Side-chain edits at the interface of a nanobody and a HIRAN domain

The target was a HIRAN domain-containing protein from Sphingomonadales: MPRELSLAVVGAQYPNKRGPTRAFGIAMCRPGDPIELRPEPKNPADERAVAVFTADNIQIGYITAERAPYIGGIIKAGREVRTIFQAPTQWGAIVRCAFDGASPSLPARRPAAAPADFDDIDQTPPAGWDI

The starting binder was a nanobody, numbered sequentially along its chain like the target: QVQLVESGGGLVRPGGSLRLSCAASGSISRFNYFGWYRQAPGKQRELVARIYRDGDAGYADSVKGRFTISRDNAKNAVYLQMNSLKPEDTAVYYCNAFSASPGFEYYWGQGTQVTVSS

This is the structural model for those sequences.
């Protein structure tokens, strides 16, 4: 199990039911700002979905369907997951997670050019992912 | 461990000014950011302004150009200068702080009332 990893947040183009937009929530974040991961076991479309919120209680999207069971399973098991905002993306954002009471740290911003320049990050954001 | 206490609220007429203060009981230099939030009756608490360790600040659209957040590390204090106040600025204003390390810590003050009314 990695000590830290980065996770993609998708669905920023979809509206929130109430309150500020997802794009607004992302625009107010800086790297290192706290993020909350909220499993949605009552979600009829995907009971393993994990919603992503800012410290200001603004939803900014969802963890990808590929990674949500992994991170949601850790949370359901009662393990502490500490999460910070890493960066915006065209689909939403990247967040950085640490486990079991560790504090997450931001990875280096300017890697040499290799496609796998983030430690333990999911490098395959879903094309056409619809949350 | 760190306590935040707001002051400077009160009653003011539209167009007036107030300066809110947030006093911390300990060093503030380690915090990632401080923020001012507000909550009007029957509404959710909303972000007003945030100031980071390096002095960079962000503002809600509704207050840009009218409000200024600042910090003084030597005095362990954060301020919100509120100019051109409007009735819709009426709320309880809360100071907040966050540190990601060592303990992923949030702190909230008890709030100070601001009322903008004729």
């Amino acid at each position: 199990m990695p000590r830290e990893l980065s996770l993609a947040v998708v669905g920023a183009q979809y509206p929130n039911k109430r309150g500020p937009t997802r794009a607004f929530g992302i625009a107010m974040c800086r790297p290192g700002d706290p993020i909350e991961l909220r499993p949605e076991p009552k979600n009829p479309a995907d009971e393993r979905a994990v919603a992503v919120f800012t410290a200001d209680n603004i939803q900014i999207g969802y963890i990808t369907a590929e990674r949500a069971p992994y991170i949601g399973g850790i949370i359901k098991a009662g393990r502490e997951v500490r999460t910070i905002f890493q960066a915006p993306t065209q689909w939403g954002a990247i967040v950085r997670c640490a486990f079991d009471g560790a504090s997450p740290s931001l990875p280096a911003r300017r890697p040499a050019a290799a496609p796998a320049d983030f430690d333990d990050i999911d490098q395959t954001p879903p094309a056409g992912w619809d949350i | 461990q760190v306590q935040l206490v707001e002051s400077g609220g009160g009653l003011v007429r539209p167009g007036g000014s107030l300066r809110l203060s947030c006093a911390a009981s300990g060093s503030i230099s380690r915090f990632n950011y401080f923020g001012w939030y507000r909550q009007a009756p029957g509404k959710q608490r909303e972000l007003v302004a945030r100031i980071y360790r390096d002095g960079d600040a962000g503002y809600a659209d509704s207050v840009k150009g009218r409000f200024t957040i600042s910090r003084d590390n030597a005095k362990n204090a954060v301020y919100l200068q509120m100019n051109s106040l409007k009735p819709e600025d009426t709320a309880v204003y809360y100071c907040n702080a966050f540190s990601a390390s060592p303990g992923f810590e949030y702190y909230w003050g008890q709030g100070t009332q601001v009322t903008v009314s004729s």

All structures and binding effects described here were predicted by computation, and none was measured experimentally.

In the first round, Phe98Leu with Ser101His was predicted to reduce binding sharply relative to the starting design, which remained the current lead. In the binder's CDR3 loop, Phe98 had rested against target Pro34, while Ser101 had made no lasting contact. Aromatic rings stack well on proline, and leucine may have been a poor substitute, but the variant could not be placed reliably and neither edit was isolated.

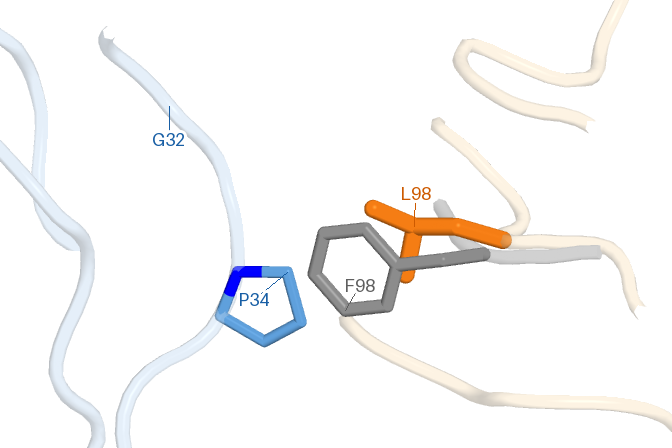
Phe98Leu, overlaid on the earlier pose near target Gly32 and Pro34, with the old side chain gray, the new one orange and target residues blue. The close-ups each come from a single predicted structure, whose polar contacts are dashed; the text follows the consensus of the predictions, so the two can differ.

Upon Arg50Glu and Tyr52Leu, both in CDR2, the complex was predicted to form far less readily. Binder Arg50 had made salt bridges with target Asp33 and Asp56, and Tyr52 had lain against target Arg30 and Asp33, hydrogen bonding to the latter. No dependable pose emerged. Glutamate would probably repel the aspartates, and leucine has no hydroxyl to donate a hydrogen bond.

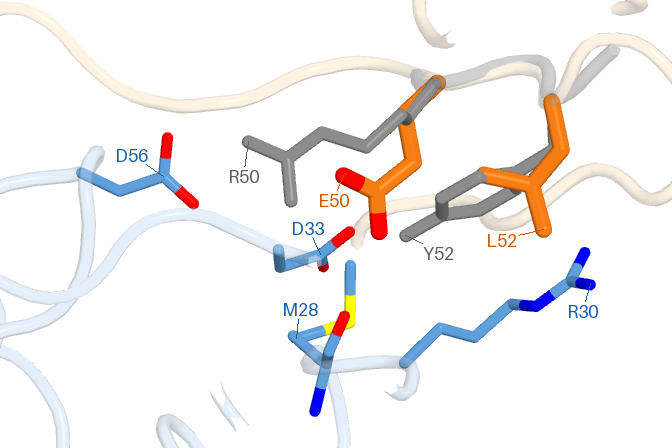
Arg50Glu and Tyr52Leu, overlaid on the earlier pose near target Arg30, Asp33 and Asp56.

The Phe104Met variant's predicted affinity for the target decreased. This CDR3 phenylalanine had covered target Pro34 and Pro104, in loops, and Arg82 and Ile84, on a strand. Methionine is also hydrophobic, but its flexible chain may have covered that patch less well than a flat ring. Its position was uncertain.

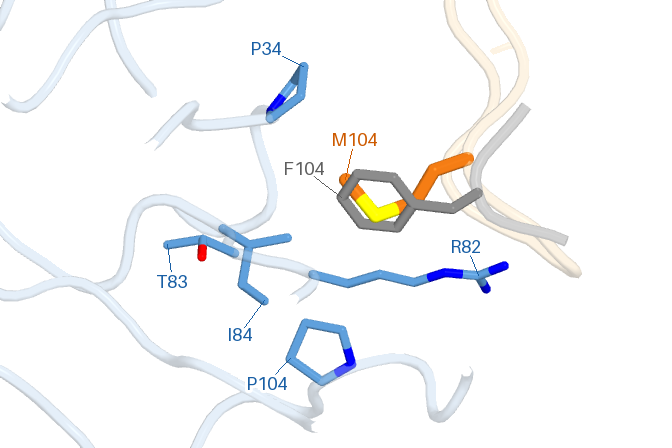
Phe104Met beside target Pro34, Arg82, Ile84 and Pro104.

The next round, Gly103Asn with Phe104Pro, brought a large predicted regression from the current lead. Binder Gly103 had only grazed target Arg82. Besides removing the neighbouring ring, the pair restricted the backbone and may have reshaped CDR3, although no clear binding mode was found.

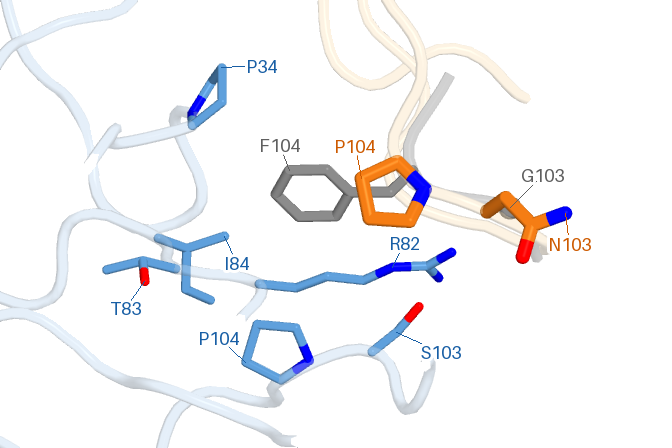
Gly103Asn and Phe104Pro, overlaid on the earlier pose near target Pro34, Arg82 and Ile84.

Incorporating Asp54Glu and Tyr59Leu in CDR2 was expected to reduce affinity. Binder Asp54 had formed a salt bridge with target Arg30, and Tyr59 had brushed Met28 on a target helix. Glutamate kept the charge, so its extra length or the loss of the tyrosine might have mattered. The uncertain pose could not distinguish these possibilities.

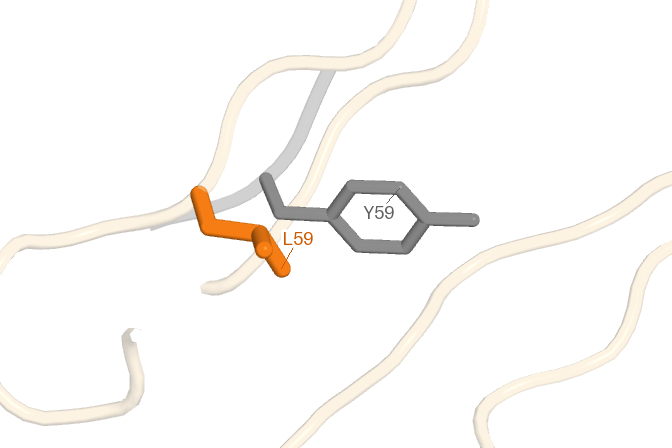
Tyr59Leu, with no target residue close enough to be drawn.

In this binder, the CDR3 edits Pro102Thr and Tyr106Leu greatly reduced predicted binding. Pro102 had sat at the edge of target Arg82 and Ser103, and Tyr106 had leaned on target Pro34. The variant found no settled position. Losing proline's rigidity may have loosened the loop, but that could not be separated from the change at 106.

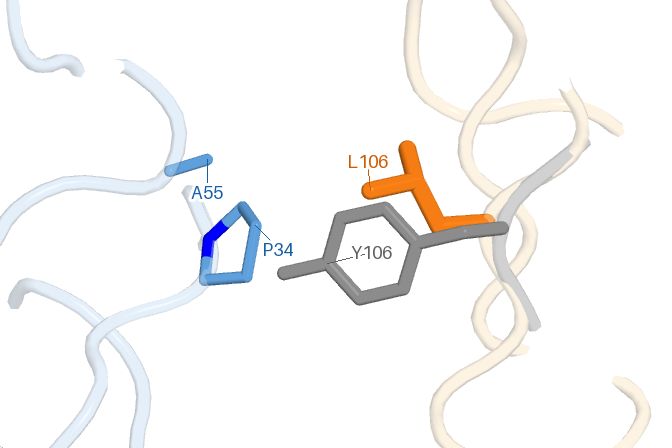
Tyr106Leu, overlaid on the earlier pose near target Pro34 and Ala55.

With Tyr52Leu and Phe104Tyr, the modelled complex formed much less readily, and its arrangement was unresolved. The first edit removed the binder's hydrogen bond from position 52 to target Asp33, and the second added a hydroxyl to the ring that had covered target Ile84 and its neighbours. Either could have been costly.

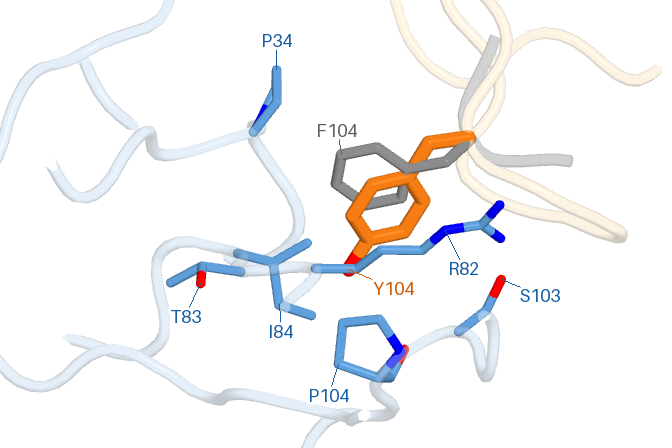
Phe104Tyr, overlaid on the earlier pose near target Pro34, Arg82, Ile84 and Pro104.

The computed affinity of the variant carrying Asn32Leu and Phe98Trp fell steeply. Binder Asn32, in CDR1, had made only glancing contact with target Gly32. Tryptophan preserved aromatic character at 98 but may have been too bulky beside target Pro34, a tentative reading given the paired edits and unreliable pose.

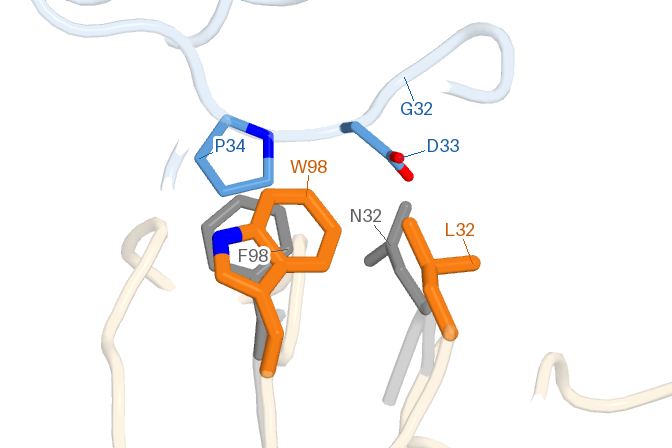
Asn32Leu and Phe98Trp beside target Gly32, Asp33 and Pro34.

Pro102Arg with Phe104Gln ranked far below the current lead in predicted binding. The pair introduced a positive charge near target Arg82 and replaced the ring over target Ile84 with a polar amide. Repulsion and poorer hydrophobic burial were both plausible, though the new contacts could not be established.

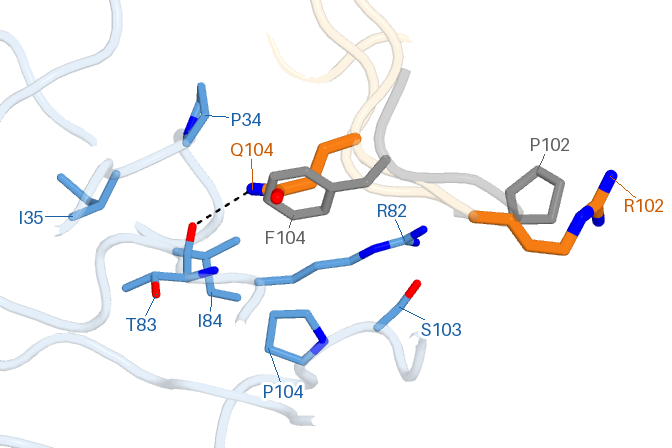
Pro102Arg and Phe104Gln beside target Arg82, Ile84, Ser103 and Pro104.

Introducing Tyr52Glu and Tyr59Trp was expected to lower affinity substantially. Binder position 52 lost its ring against target Arg30 and gained an acid where it had hydrogen bonded to target Asp33, which would probably be repulsive. Without a trustworthy pose, the role of the larger ring near target Met28 was unknown.

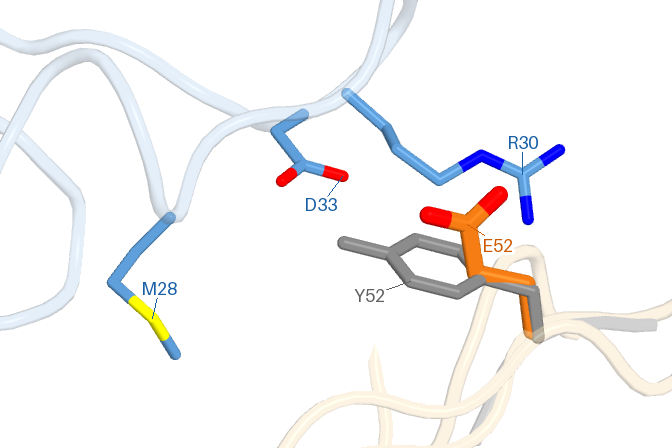
Tyr52Glu, overlaid on the earlier pose near target Met28, Arg30 and Asp33.

Phe104Leu alone was predicted to weaken binding severely, leaving no well-defined complex. Like methionine, leucine kept binder position 104 nonpolar. The patch around target Ile84 and Pro104 therefore seemed to need the shape of the ring as well as its hydrophobicity.

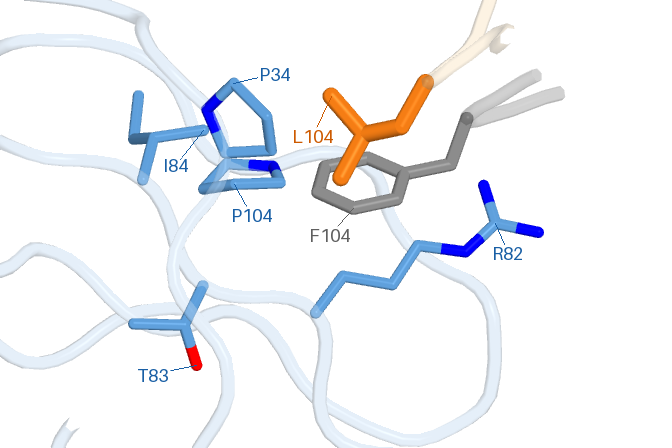
Phe104Leu beside target Pro34, Arg82, Ile84 and Pro104.

Upon Phe104Tyr alone, the complex was predicted to form less readily. The pose was again uncertain, but even an added hydroxyl appeared unwelcome on this largely nonpolar patch, perhaps through crowding or burial without a partner. The loss was smaller than when Tyr52Leu accompanied it, suggesting that binder Tyr52 made its own contribution.

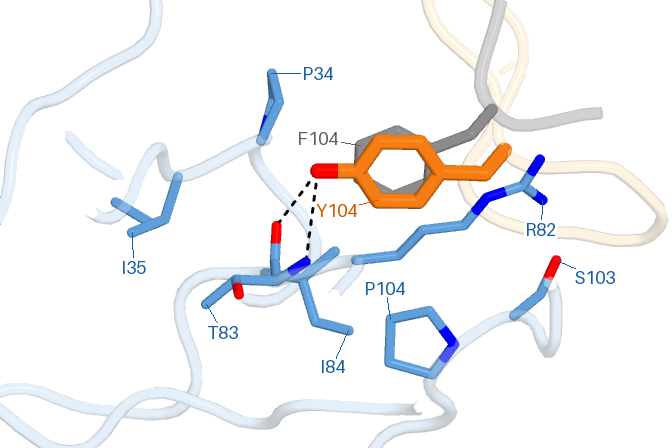
Phe104Tyr beside target Pro34, Arg82, Ile84 and Pro104.

The Tyr106Ala variant's predicted affinity increased, and it became the current lead. The binder's tyrosine had touched target Pro34, whereas alanine made no persistent contact, so the contacts did not explain the gain. The ring was evidently dispensable, and the earlier loss with Pro102Thr and Tyr106Leu was unlikely to reflect its removal alone.

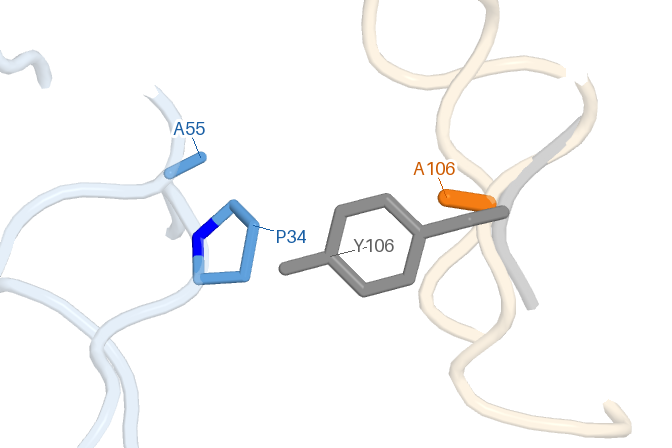
Tyr106Ala near target Pro34 and Ala55.

Phe34Met with Asp56Glu gave a predicted improvement on the current lead, and both edits were carried forward with Ala106. Binder position 34, in CDR1, had no stable target contact before or after. In CDR2, binder Glu56 kept the aspartate's salt bridge with target Arg30 and also packed against that arginine. The longer side chain may have fitted better, although an indirect effect of Met34 could not be excluded.

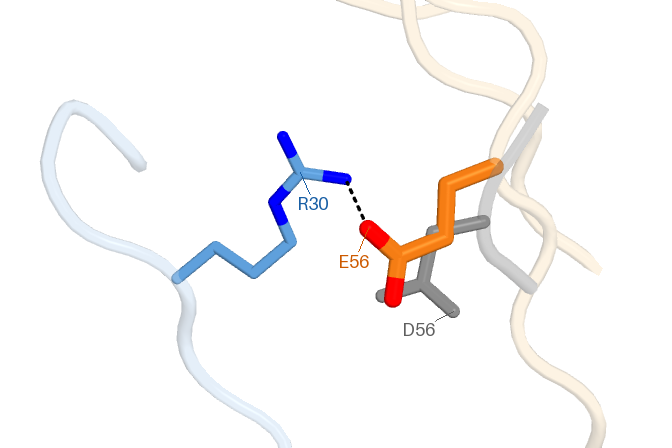
Asp56Glu beside target Arg30.

Incorporating Phe98Tyr was expected to cut affinity heavily. The edit added only a hydroxyl to the binder ring resting on target Pro34, yet the variant could no longer be positioned with confidence. This suggested a close-fitting site with little tolerance for extra bulk or polarity.

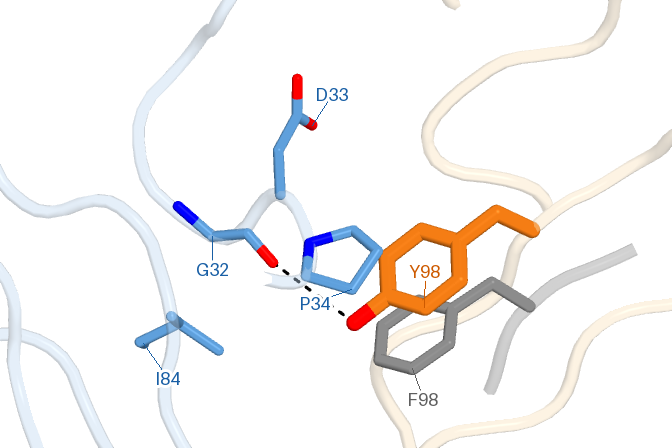
Phe98Tyr beside target Gly32, Asp33, Pro34 and Ile84.

In this binder, Phe98Asn with Phe104Met caused a large drop in predicted binding. In the current lead, both rings touched target Pro34, and Phe104 also covered target Arg82, Thr83, Ile84 and Pro104. A small amide and a flexible chain presumably could not replace that surface, and no convincing pose remained.

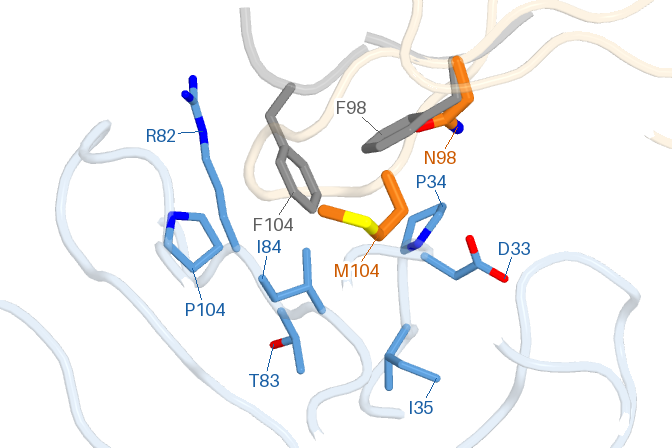
Phe98Asn and Phe104Met, overlaid on the earlier pose near target Pro34, Arg82, Ile84 and Pro104.

After Phe98Met and Phe104Val, the modelled complex formed far less readily, with no reliable geometry. Both binder positions stayed hydrophobic, so the result again pointed to a need for ring shape and size around target Pro34 and Ile84, without showing which edit cost more.

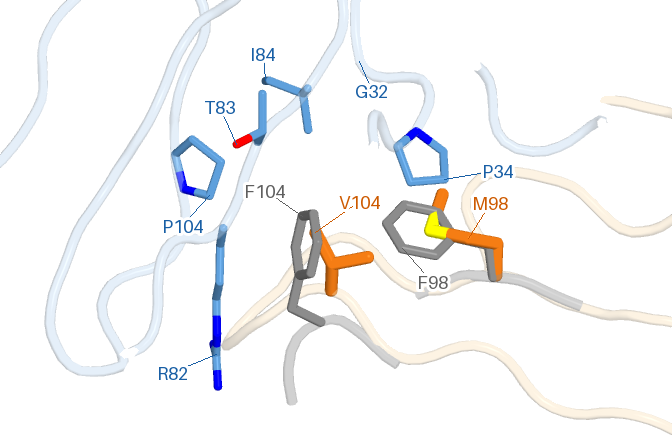
Phe98Met and Phe104Val, overlaid on the earlier pose near target Pro34, Arg82, Ile84 and Pro104.

The predicted affinity of the variant with Gly58Asn and Ala100Leu increased, making it the current lead. In CDR2, Gly58 had lacked a consistent contact, whereas Asn58 lay against target Met28 and hydrogen bonded to its backbone. In CDR3, Leu100 retained alanine's backbone hydrogen bond to target Ser103 and added packing on target Ile84 and Pro104. Both edits plausibly filled unused space, but their contributions were not separated.

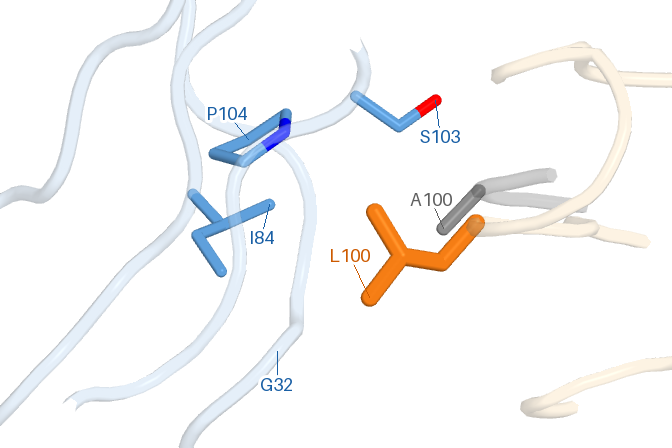
Ala100Leu beside target Ile84, Ser103 and Pro104.

This was the best design overall, carrying Phe34Met, Asp56Glu, Gly58Asn, Ala100Leu and Tyr106Ala. Its predicted binding was far better than that of the starting design, although the modelled interface was only moderately confident.

Its sequence was: QVQLVESGGGLVRPGGSLRLSCAASGSISRFNYMGWYRQAPGKQRELVARIYRDGEANYADSVKGRFTISRDNAKNAVYLQMNSLKPEDTAVYYCNAFSLSPGFEAYWGQGTQVTVSS

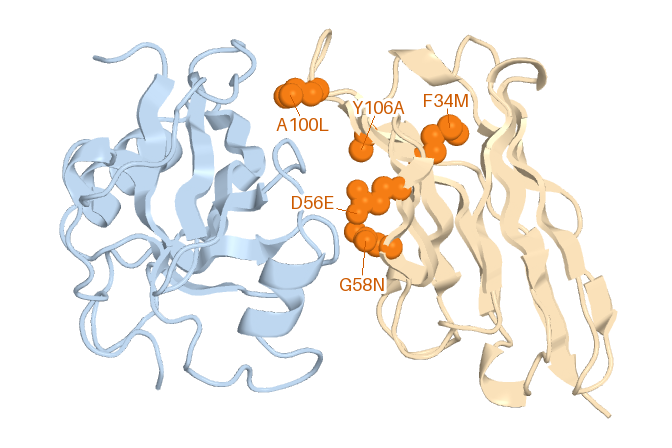
The final complex, with the target pale blue, the binder pale orange and side chains that differ from the start shown as orange spheres.

Taken together, the predictions favored a binder that served a hydrophobic and a charged region of the target. The first called for phenylalanine at binder 98, on target Pro34, and at binder 104, over target Arg82, Thr83, Ile84 and Pro104, with Leu100 extending the coverage and binder Tyr33 also resting on Pro34. The second was met by binder Arg50 opposite target Asp56, Tyr52 against target Arg30 and Asp33, and Glu56 paired with Arg30, while Asn58 reached the backbone of target Met28. In the model, framework residues added support, with Tyr37 and Leu47 contacting target Asp56 and Gln44 hydrogen bonding to target Asn57.

The predictions disfavored every tested replacement of binder Phe98 or Phe104, even tyrosine. On the weaker evidence of paired edits, they also argued against acids at binder 50 or 52, facing the target's aspartates, and against replacing Pro102. They favored alanine over tyrosine at binder 106, and adding contacts from small side chains while the central rings and charge pairing stayed in place.